Nanobody mutations against a molybdopterin synthase sulfur carrier subunit

The target is the molybdopterin synthase sulfur carrier subunit from a Rhodospirillaceae bacterium.

Target sequence: MIKPKVRVVLANSLSRQYTGGKTDFEIEATRVRDILKALQGMFPGIREHLEEETAVSIDGMIYDDAYLQEVTASAEVFFIPKLDAG

Starting nanobody, numbered sequentially along the chain: QVQLQESGGGLVQAGGSLRLTCALSERNVIIFVMGWFRQPPGKEREFVASLSVTLGITHYTDSVKGRFTISRDNAENTLYLQMNSLKTEDTAVYYCAALVRPLSQPEGVDMYWGQGTQVTVSS

Here is the predicted structure of the unmutated complex.
């Protein structure tokens, strides 16, 4: 019944802008969209930024569009700003 | 200051091999993930391979599985990409990326990119 908790870490720029400096979260989720919904509930405005301006790392795999990706218990999920190469 | 520098690119015949190296300039970092991306001519940058340092897990895009091997020197913050059985479609600028927390920062994470190294595979 209880969704697994996953570790979520935000890049410093995101935490400064939206969360008052908090970077690390445990969030009940089975998909990235569950994480987005939870973060939006806590920090209005963050979801649109995460969807449009960030890449997501899940257990070391890096996704440009991770909205529907599944996450598991003990997953490490990082939200980081998208940067152009070079 | 965190900087990544790729090397090892060049011109090679199809079927040949190259080894790319990525050196991280700053030693006072926590490294979470390192990886390789590439940008073929006229196309968007695409994922090639990654290594989760914290979990010890590697990932590869399907087109390079069995041909490319990602590895890291644990002592030197250096990432490698061994590229074997190269094909003309592997021609691209290859970029190193790292997801790190500099020890000067108490929390958070940032992603850094290198400037790229050209790999050209001729038939």
């Amino acid at each position: 019944m209880i969704k697994p908790k996953v570790r979520v870490v935000l890049a410093n720029s995101l935490s400064r802008q939206y969360t008052g400096g908090k970077t690390d979260f445990e969030i009940e989720a089975t998909r990235v969209r569950d994480i987005l919904k939870a973060l939006q509930g806590m920090f209005p405005g963050i979801r649109e930024h995460l969807e449009e301006e960030t890449a997501v790392s899940i257990d070391g795999m890096i996704y440009d569009d991770a909205y529907l990706q599944e996450v598991t218990a003990s997953a490490e999920v990082f939200f980081i700003p998208k940067l152009d190469a070079g | 200051q965190v900087q990544l520098q790729e090397s090892g690119g060049g011109l090679v015949q199809a079927g040949g091999s190259l080894r790319l190296t990525c050196a991280l300039s700053e030693r006072n970092v926590i490294i979470f993930v390192m990886g390789w991306f590439r940008q073929p001519p006229g196309k968007e940058r695409e994922f090639v391979a990654s290594l989760s340092v914290t979990l010890g897990i590697t990932h590869y895009t399907d087109s390079v599985k069995g041909r490319f091997t990602i590895s890291r020197d644990n002592a030197e913050n250096t990432l490698y990409l061994q590229m074997n059985s190269l094909k003309t479609e592997d021609t691209a600028v290859y970029y190193c990326a790292a997801l790190v927390r500099p020890l000067s920062q108490p929390e958070g994470v940032d992603m850094y990119w290198g400037q790229g190294t050209q790999v050209t595979v001729s038939s």

Every structure and binding effect described here is a computational prediction, not a measurement.

Round 1. In silico, D110G should not alter affinity for the target. In CDR3, D110 only grazed target N12, and glycine made similarly marginal contact with target A11, so the aspartate apparently contributed little at this stage. The starting nanobody remained the parent sequence, the best design so far and the base for the next round.

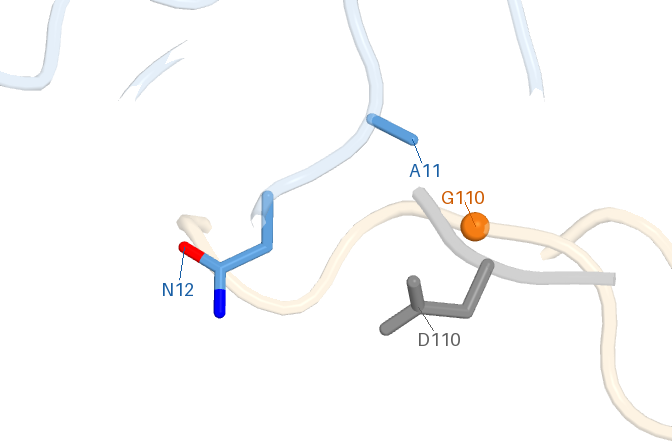
D110G near target A11 and N12, with the old side chain gray, the new one orange and target residues blue. Here and below, any dashes link polar atoms that lie close in one sampled model; the discussion ignores those that don't recur across predictions.

Round 2. Variant R101L+G108A in CDR3 was predicted to be affinity-preserving. Leucine removed a positive charge from beside target R7 but found no stable partner. Position 108 stayed at the fringe, brushing target R16 and T23 instead of L10, N12 and T23, while framework F37 gained contact with target L83. Neither mutation was kept.

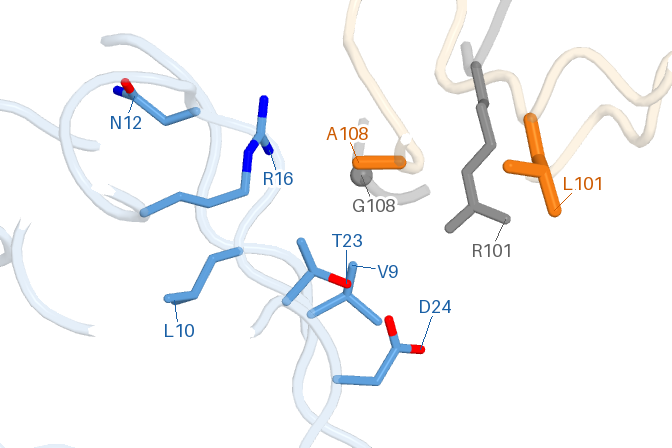
R101L+G108A with target V9, L10, N12, R16, T23 and D24.

Round 3. Judged against the parent sequence, the predicted hold of S50G+V109T was looser. S50 in CDR2 had hydrogen-bonded to the backbone of target G60, and V109 in CDR3 had rested against target V9 and F78. Glycine lacks the hydroxyl and threonine brings polarity to a hydrophobic patch, so either could have been costly. The variant could not be placed reliably and was dropped.

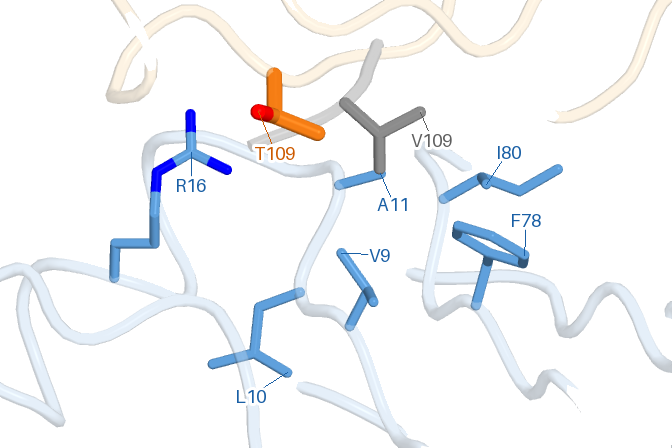
V109T with target V9, L10, A11, R16, F78 and I80.

Round 4. In silico, R101S+D110Y should lower affinity. The parent's R101 lay near the like-charged target R7, and its D110 hardly reached target N12. Those contacts do not explain the loss, and the variant's binding geometry was too uncertain to interpret. It was discarded.

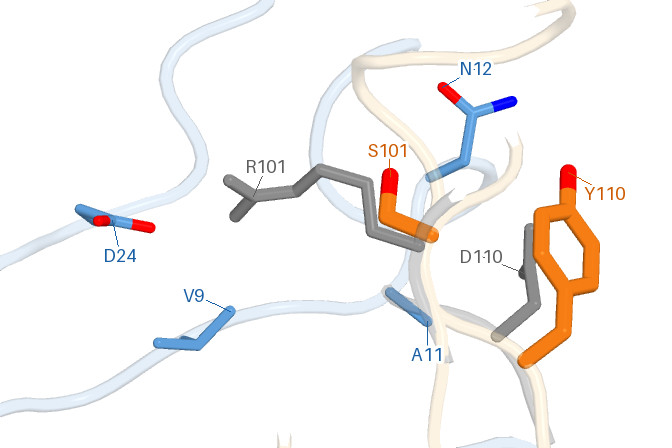
R101S+D110Y with target V9, A11, N12 and D24.

Round 5. Variant L99I was predicted to be affinity-enhancing. This CDR3 residue lay against target F78 and I80 both before and after. With the partners unchanged, the gain may reflect shape: isoleucine branches closer to the backbone, which could fit this hydrophobic surface better or steady the loop. The variant became the parent sequence.

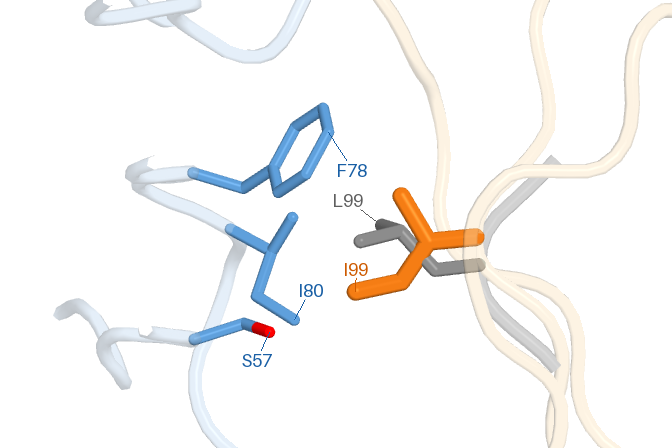
L99I with target S57, F78 and I80.

Round 6. Relative to that parent, the modelled grip of S50N+H59N was much looser. In CDR2, S50 had hydrogen-bonded to the backbone of target G60, while H59 had bonded to the backbone of target D59 and covered target G60 and M61. Asparagine can form hydrogen bonds too, but probably lacked the right geometry at one or both sites. No dependable complex emerged, and the pair was rejected.

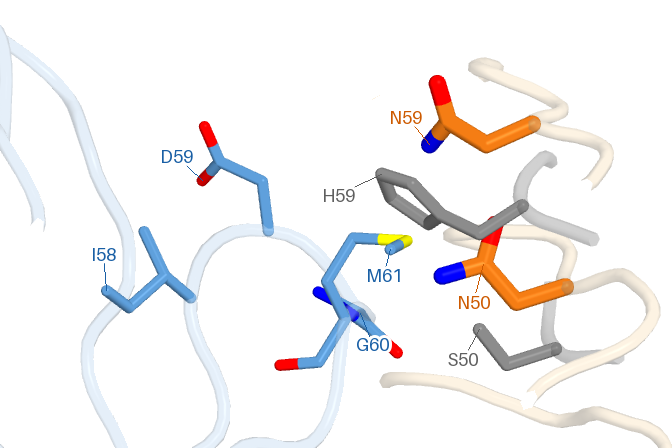
S50N+H59N with target I58, D59, G60 and M61.

Round 7. In silico, S52D should reduce affinity. The small CDR2 serine had sat lightly beside target D59, G60 and E76. Aspartate pressed against D59 and put a negative charge near both acidic residues, and the hydrogen bond from binder T54 to target E76 disappeared. Crowding and repulsion may each have contributed. Serine was retained.

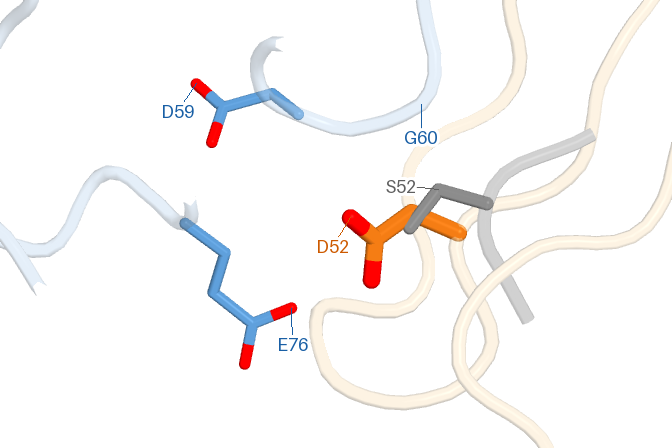
S52D with target D59, G60 and E76.

Round 8. Variant S52N+M111Y was classed as affinity-lowering in the prediction. N52 hydrogen-bonded to the backbone of target D59, but binder T54 and L55 lost their contacts with target E76. In CDR3, Y111 kept methionine's contact with target I80 and exchanged I62 for P81 and L83. Binder Q105 and V109 gained bonds to target N12, while binder E107 approached the like-charged target D24. The recurring T54 loss suggested crowding even by a neutral residue at 52, though tyrosine's share was unresolved. Neither mutation was kept.

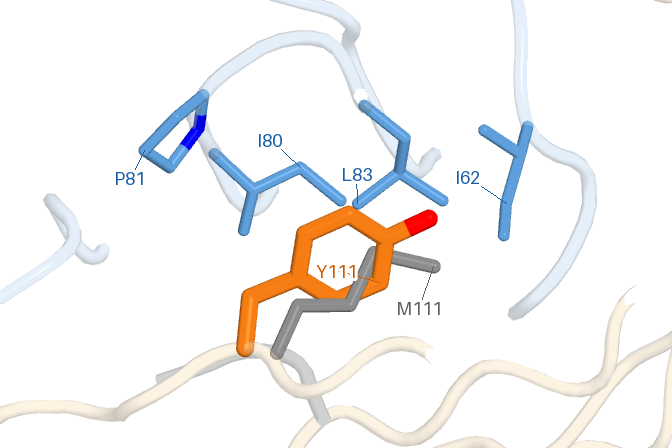
M111Y with target I62, I80, P81 and L83.

Round 9. Compared with the parent sequence, the predicted hold of T54S was neither firmer nor looser. Serine preserved this CDR2 position's hydrogen bond to target E76, suggesting that the hydroxyl mattered more than threonine's methyl group. The parent stayed unchanged.

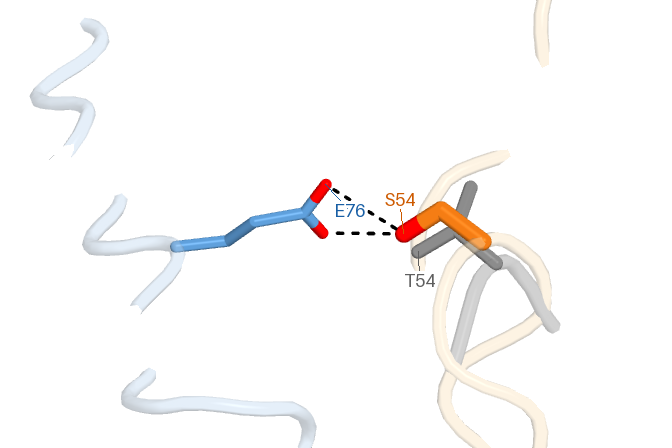
T54S with target E76.

Round 10. In silico, E107Y+M111F should raise affinity. Y107 gave up a backbone hydrogen bond to target N12 and leaned on target D24, removing a negative charge near that aspartate. F111 lay against target I80 and L83, where methionine had met I62 and I80. Binder Q105 and the V109 backbone gained bonds to target N12, and the G108 backbone to target D24, although binder L55 left target E76. Better hydrophobic fit and a better-seated CDR3 were both plausible causes. The pair entered the parent sequence together.

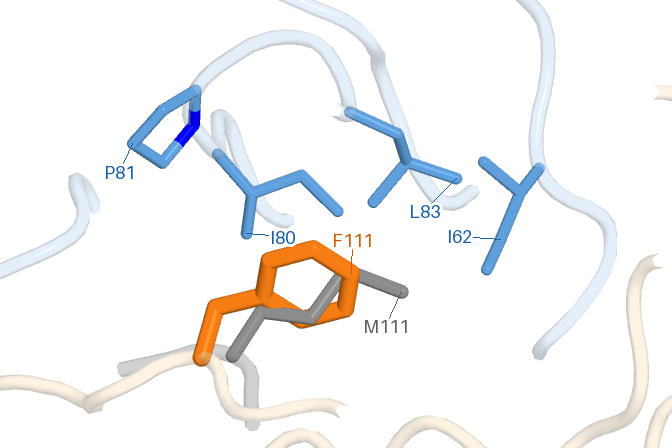
M111F with target I62, I80, P81 and L83.

Round 11. Variant I99L+Y107N was predicted to be strongly affinity-lowering. Leucine still met target F78 and I80, but asparagine lost tyrosine's contact with target D24. Hydrogen bonds from binder Q105 to target N12 and from the G108 backbone to target T23 and D24 vanished, while binder L55 and F111 gained contact with target E76 and I62, respectively. Round 5 implicated the return to leucine, and a loosened CDR3 may have added to the cost. The variant was dropped.

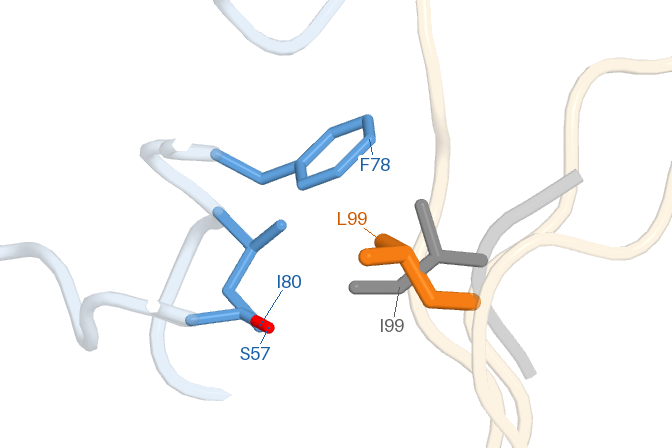
I99L with target S57, F78 and I80.

Round 12. Set against the parent sequence, the computed grip of D110N+F111L was looser. D110 had by now formed a hydrogen bond to target N12, which asparagine did not maintain. The smaller L111 kept target I80 but no longer reached L83. The binder's G108 backbone also lost target D24, and new contacts from binder L55 and Y107 to target E76 and N12, respectively, apparently did not compensate. Both mutations were discarded.

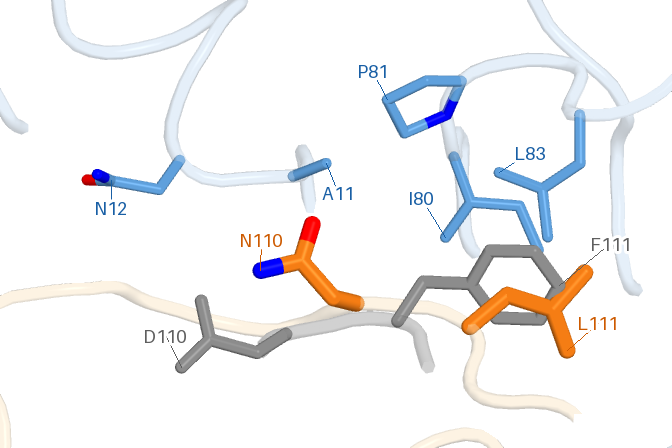
D110N+F111L with target A11, N12, I80, P81 and L83.

Round 13. In silico, L55R+P102H should increase affinity. In CDR2, leucine had simply rested on target D59. Arginine formed a salt bridge with it, lay along target E76 and hydrogen-bonded to the backbone of target S74. Binder I57 also reached target D59 and V109 paired with the target L10 backbone, although binder Q105 lost target N12 and R101 neared target R7. CDR3 position 102 had no stable contact either way, so charge complementarity at 55 was the likelier cause, though it was not tested alone. This variant became the parent sequence.

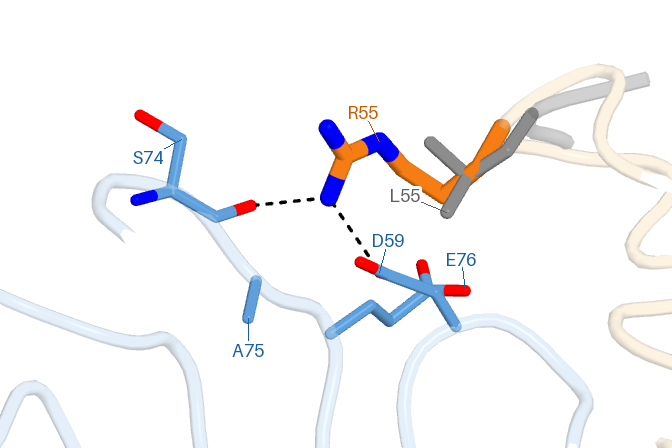
L55R with target D59, S74, A75 and E76.

Round 14. Variant F32I+D110I was predicted to be markedly affinity-lowering. In CDR1, I32 still touched target F78, but without an aromatic ring. I110 could not reproduce aspartate's hydrogen bond to target N12 and lost contact. Binder I57, G108 and V109 also lost links to target D59, D24 and L10, respectively, suggesting a wider disturbance. The pair was rejected.

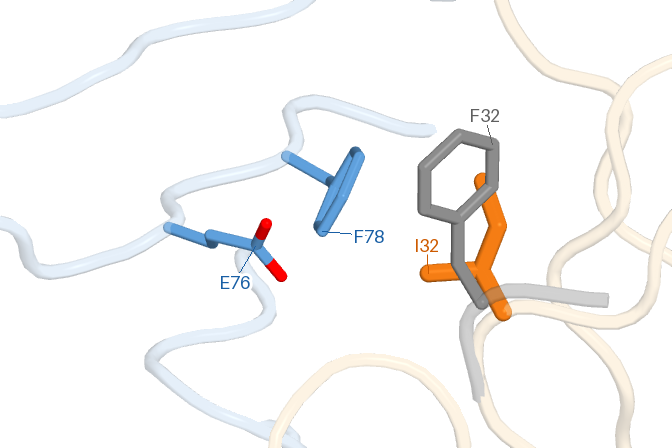
F32I with target E76 and F78.

Round 15. Judged against the parent sequence, the predicted hold of F32L+Y107W was weaker. L32 stayed on target F78, while tryptophan, like tyrosine in this parent, only skimmed the target. Backbone bonds from binder G108 to target T23 and D24 and from V109 to target N12 were lost, as P106 and G108 turned to N12. Either the missing ring at 32 or the extra bulk at 107 could have been responsible. Neither was kept.

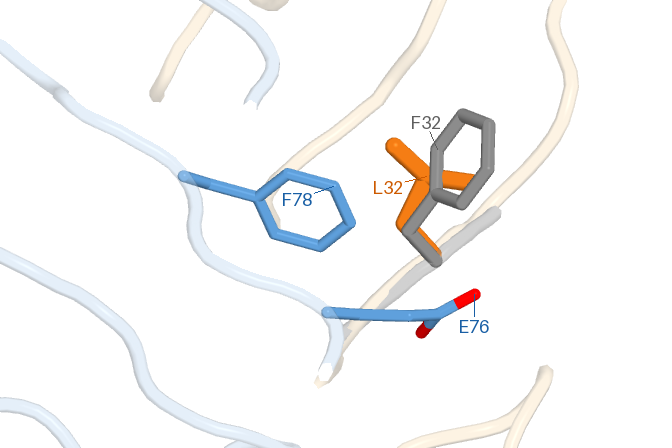
F32L with target E76 and F78.

Round 16. In silico, V33T+D110N should lower affinity. In CDR1, threonine touched target G60 as valine had, and N110 kept the hydrogen bond to target N12 but lost the close packing against it. These small contact changes did little to explain the result, though burying a hydroxyl at 33 may have carried a cost. The parent was retained.

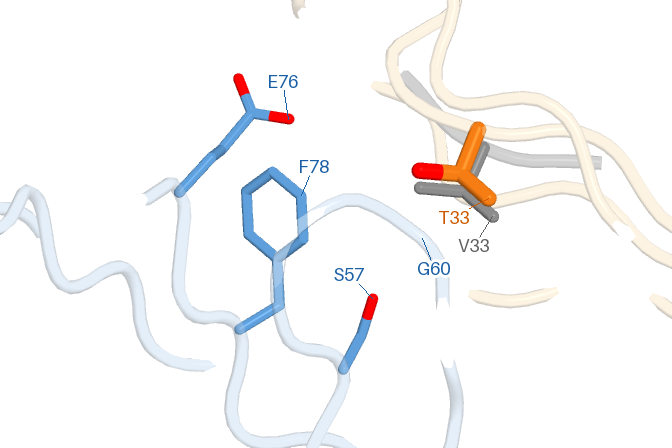
V33T with target S57, G60, E76 and F78.

Round 17. Variant Q105S+V109L was predicted to be sharply affinity-lowering. In CDR3, S105 lost glutamine's faint contact with target N12. L109 added target A11 to valine's partners V9 and F78, but lost the backbone pairing with target L10. The binder's G108 backbone released target T23 and D24, while that of Y107 bonded to target N12. The longer leucine may have pushed the loop out of position. The variant was dropped.

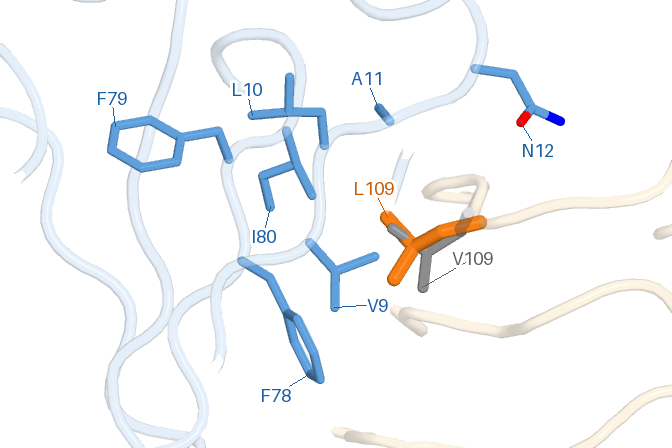
V109L with target V9, L10, A11, N12, F78, F79 and I80.

Round 18. Relative to the parent sequence, the modelled grip of S50R+F111Y was far looser. Arginine replaced the small serine bonded to the backbone of target G60, and tyrosine added a hydroxyl to the ring lying on target I80 and L83. No reliable complex was obtained. Since Y111 had been accommodated in round 8, bulk at 50 was the stronger suspect. Both mutations were rejected.

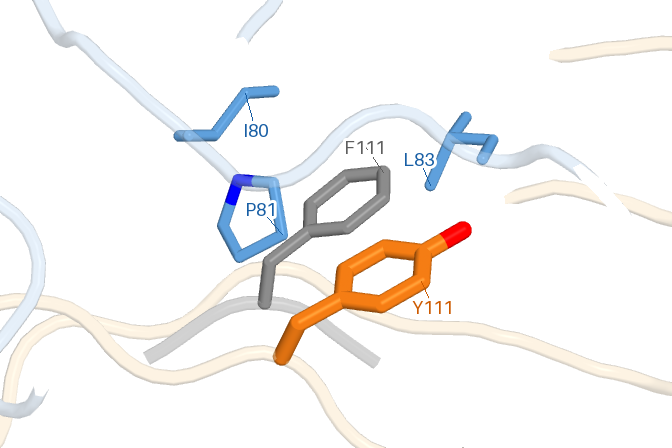
F111Y with target I80, P81 and L83.

Round 19. In silico, S52K should weaken binding. Lysine reached target D59 and formed a salt bridge with target E76, but binder T54 lost its bond to E76 and binder R55 lost its contact and salt bridge with D59. Acidic, neutral and basic replacements at 52 had all displaced the T54 bond, pointing to size more than charge. Serine stayed.

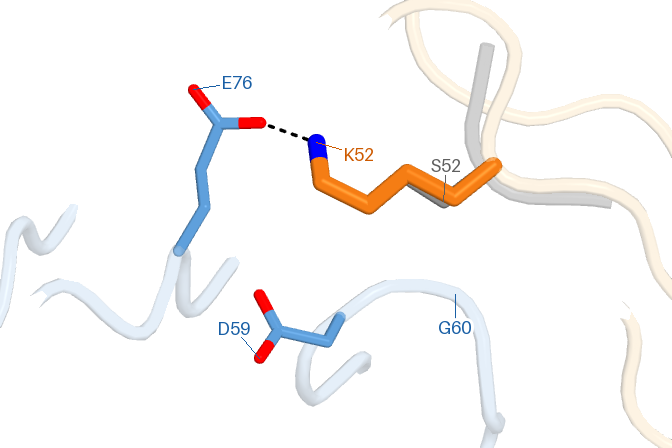
S52K with target D59, G60 and E76.

The best design was the parent sequence from round 13, carrying L55R+L99I+P102H+E107Y+M111F. It was predicted to bind far better than the starting nanobody, with a confidently modelled interface.

Final sequence: QVQLQESGGGLVQAGGSLRLTCALSERNVIIFVMGWFRQPPGKEREFVASLSVTRGITHYTDSVKGRFTISRDNAENTLYLQMNSLKTEDTAVYYCAAIVRHLSQPYGVDFYWGQGTQVTVSS

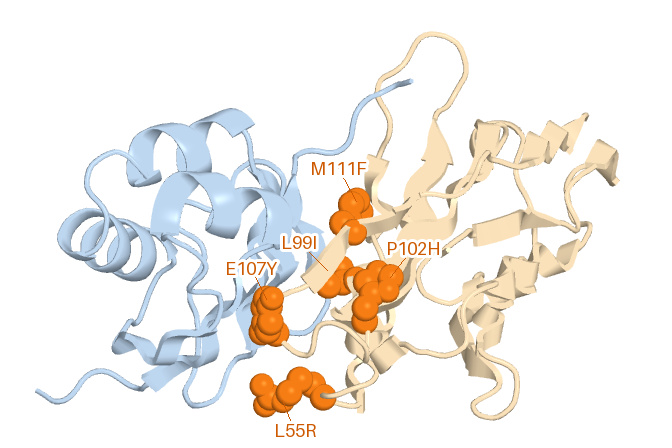
The final complex, with the target pale blue, the binder pale orange and side chains that differ from the start as orange spheres.

The predictions favor well-fitted hydrophobic side chains over target V9, F78, I80 and L83: on the binder, F32, I99, V109 and F111, supported by framework W113. Binder V33, F47 and F37 cover target G60, M61 and I62. Only the preference for isoleucine over leucine at 99 was isolated among these positions.

Around the acidic target D59 and E76, the predictions favor a binder with arginine at 55, a hydroxyl at 54 and small serines at 50 and 52, with S50 and H59 bonding to the target backbone. In CDR3, they favor keeping Y107 and G108, with the backbone of 108 and 109 seated against target L10, N12, T23 and D24, and D110 bonded to target N12.

The changes to avoid, according to the predictions, are enlarging binder position 52, replacing S50, and swapping F32 or V109 for other nonpolar residues, although the last three positions were only changed in pairs. A new contact, even a salt bridge, was not favored when it displaced those its neighbors already made.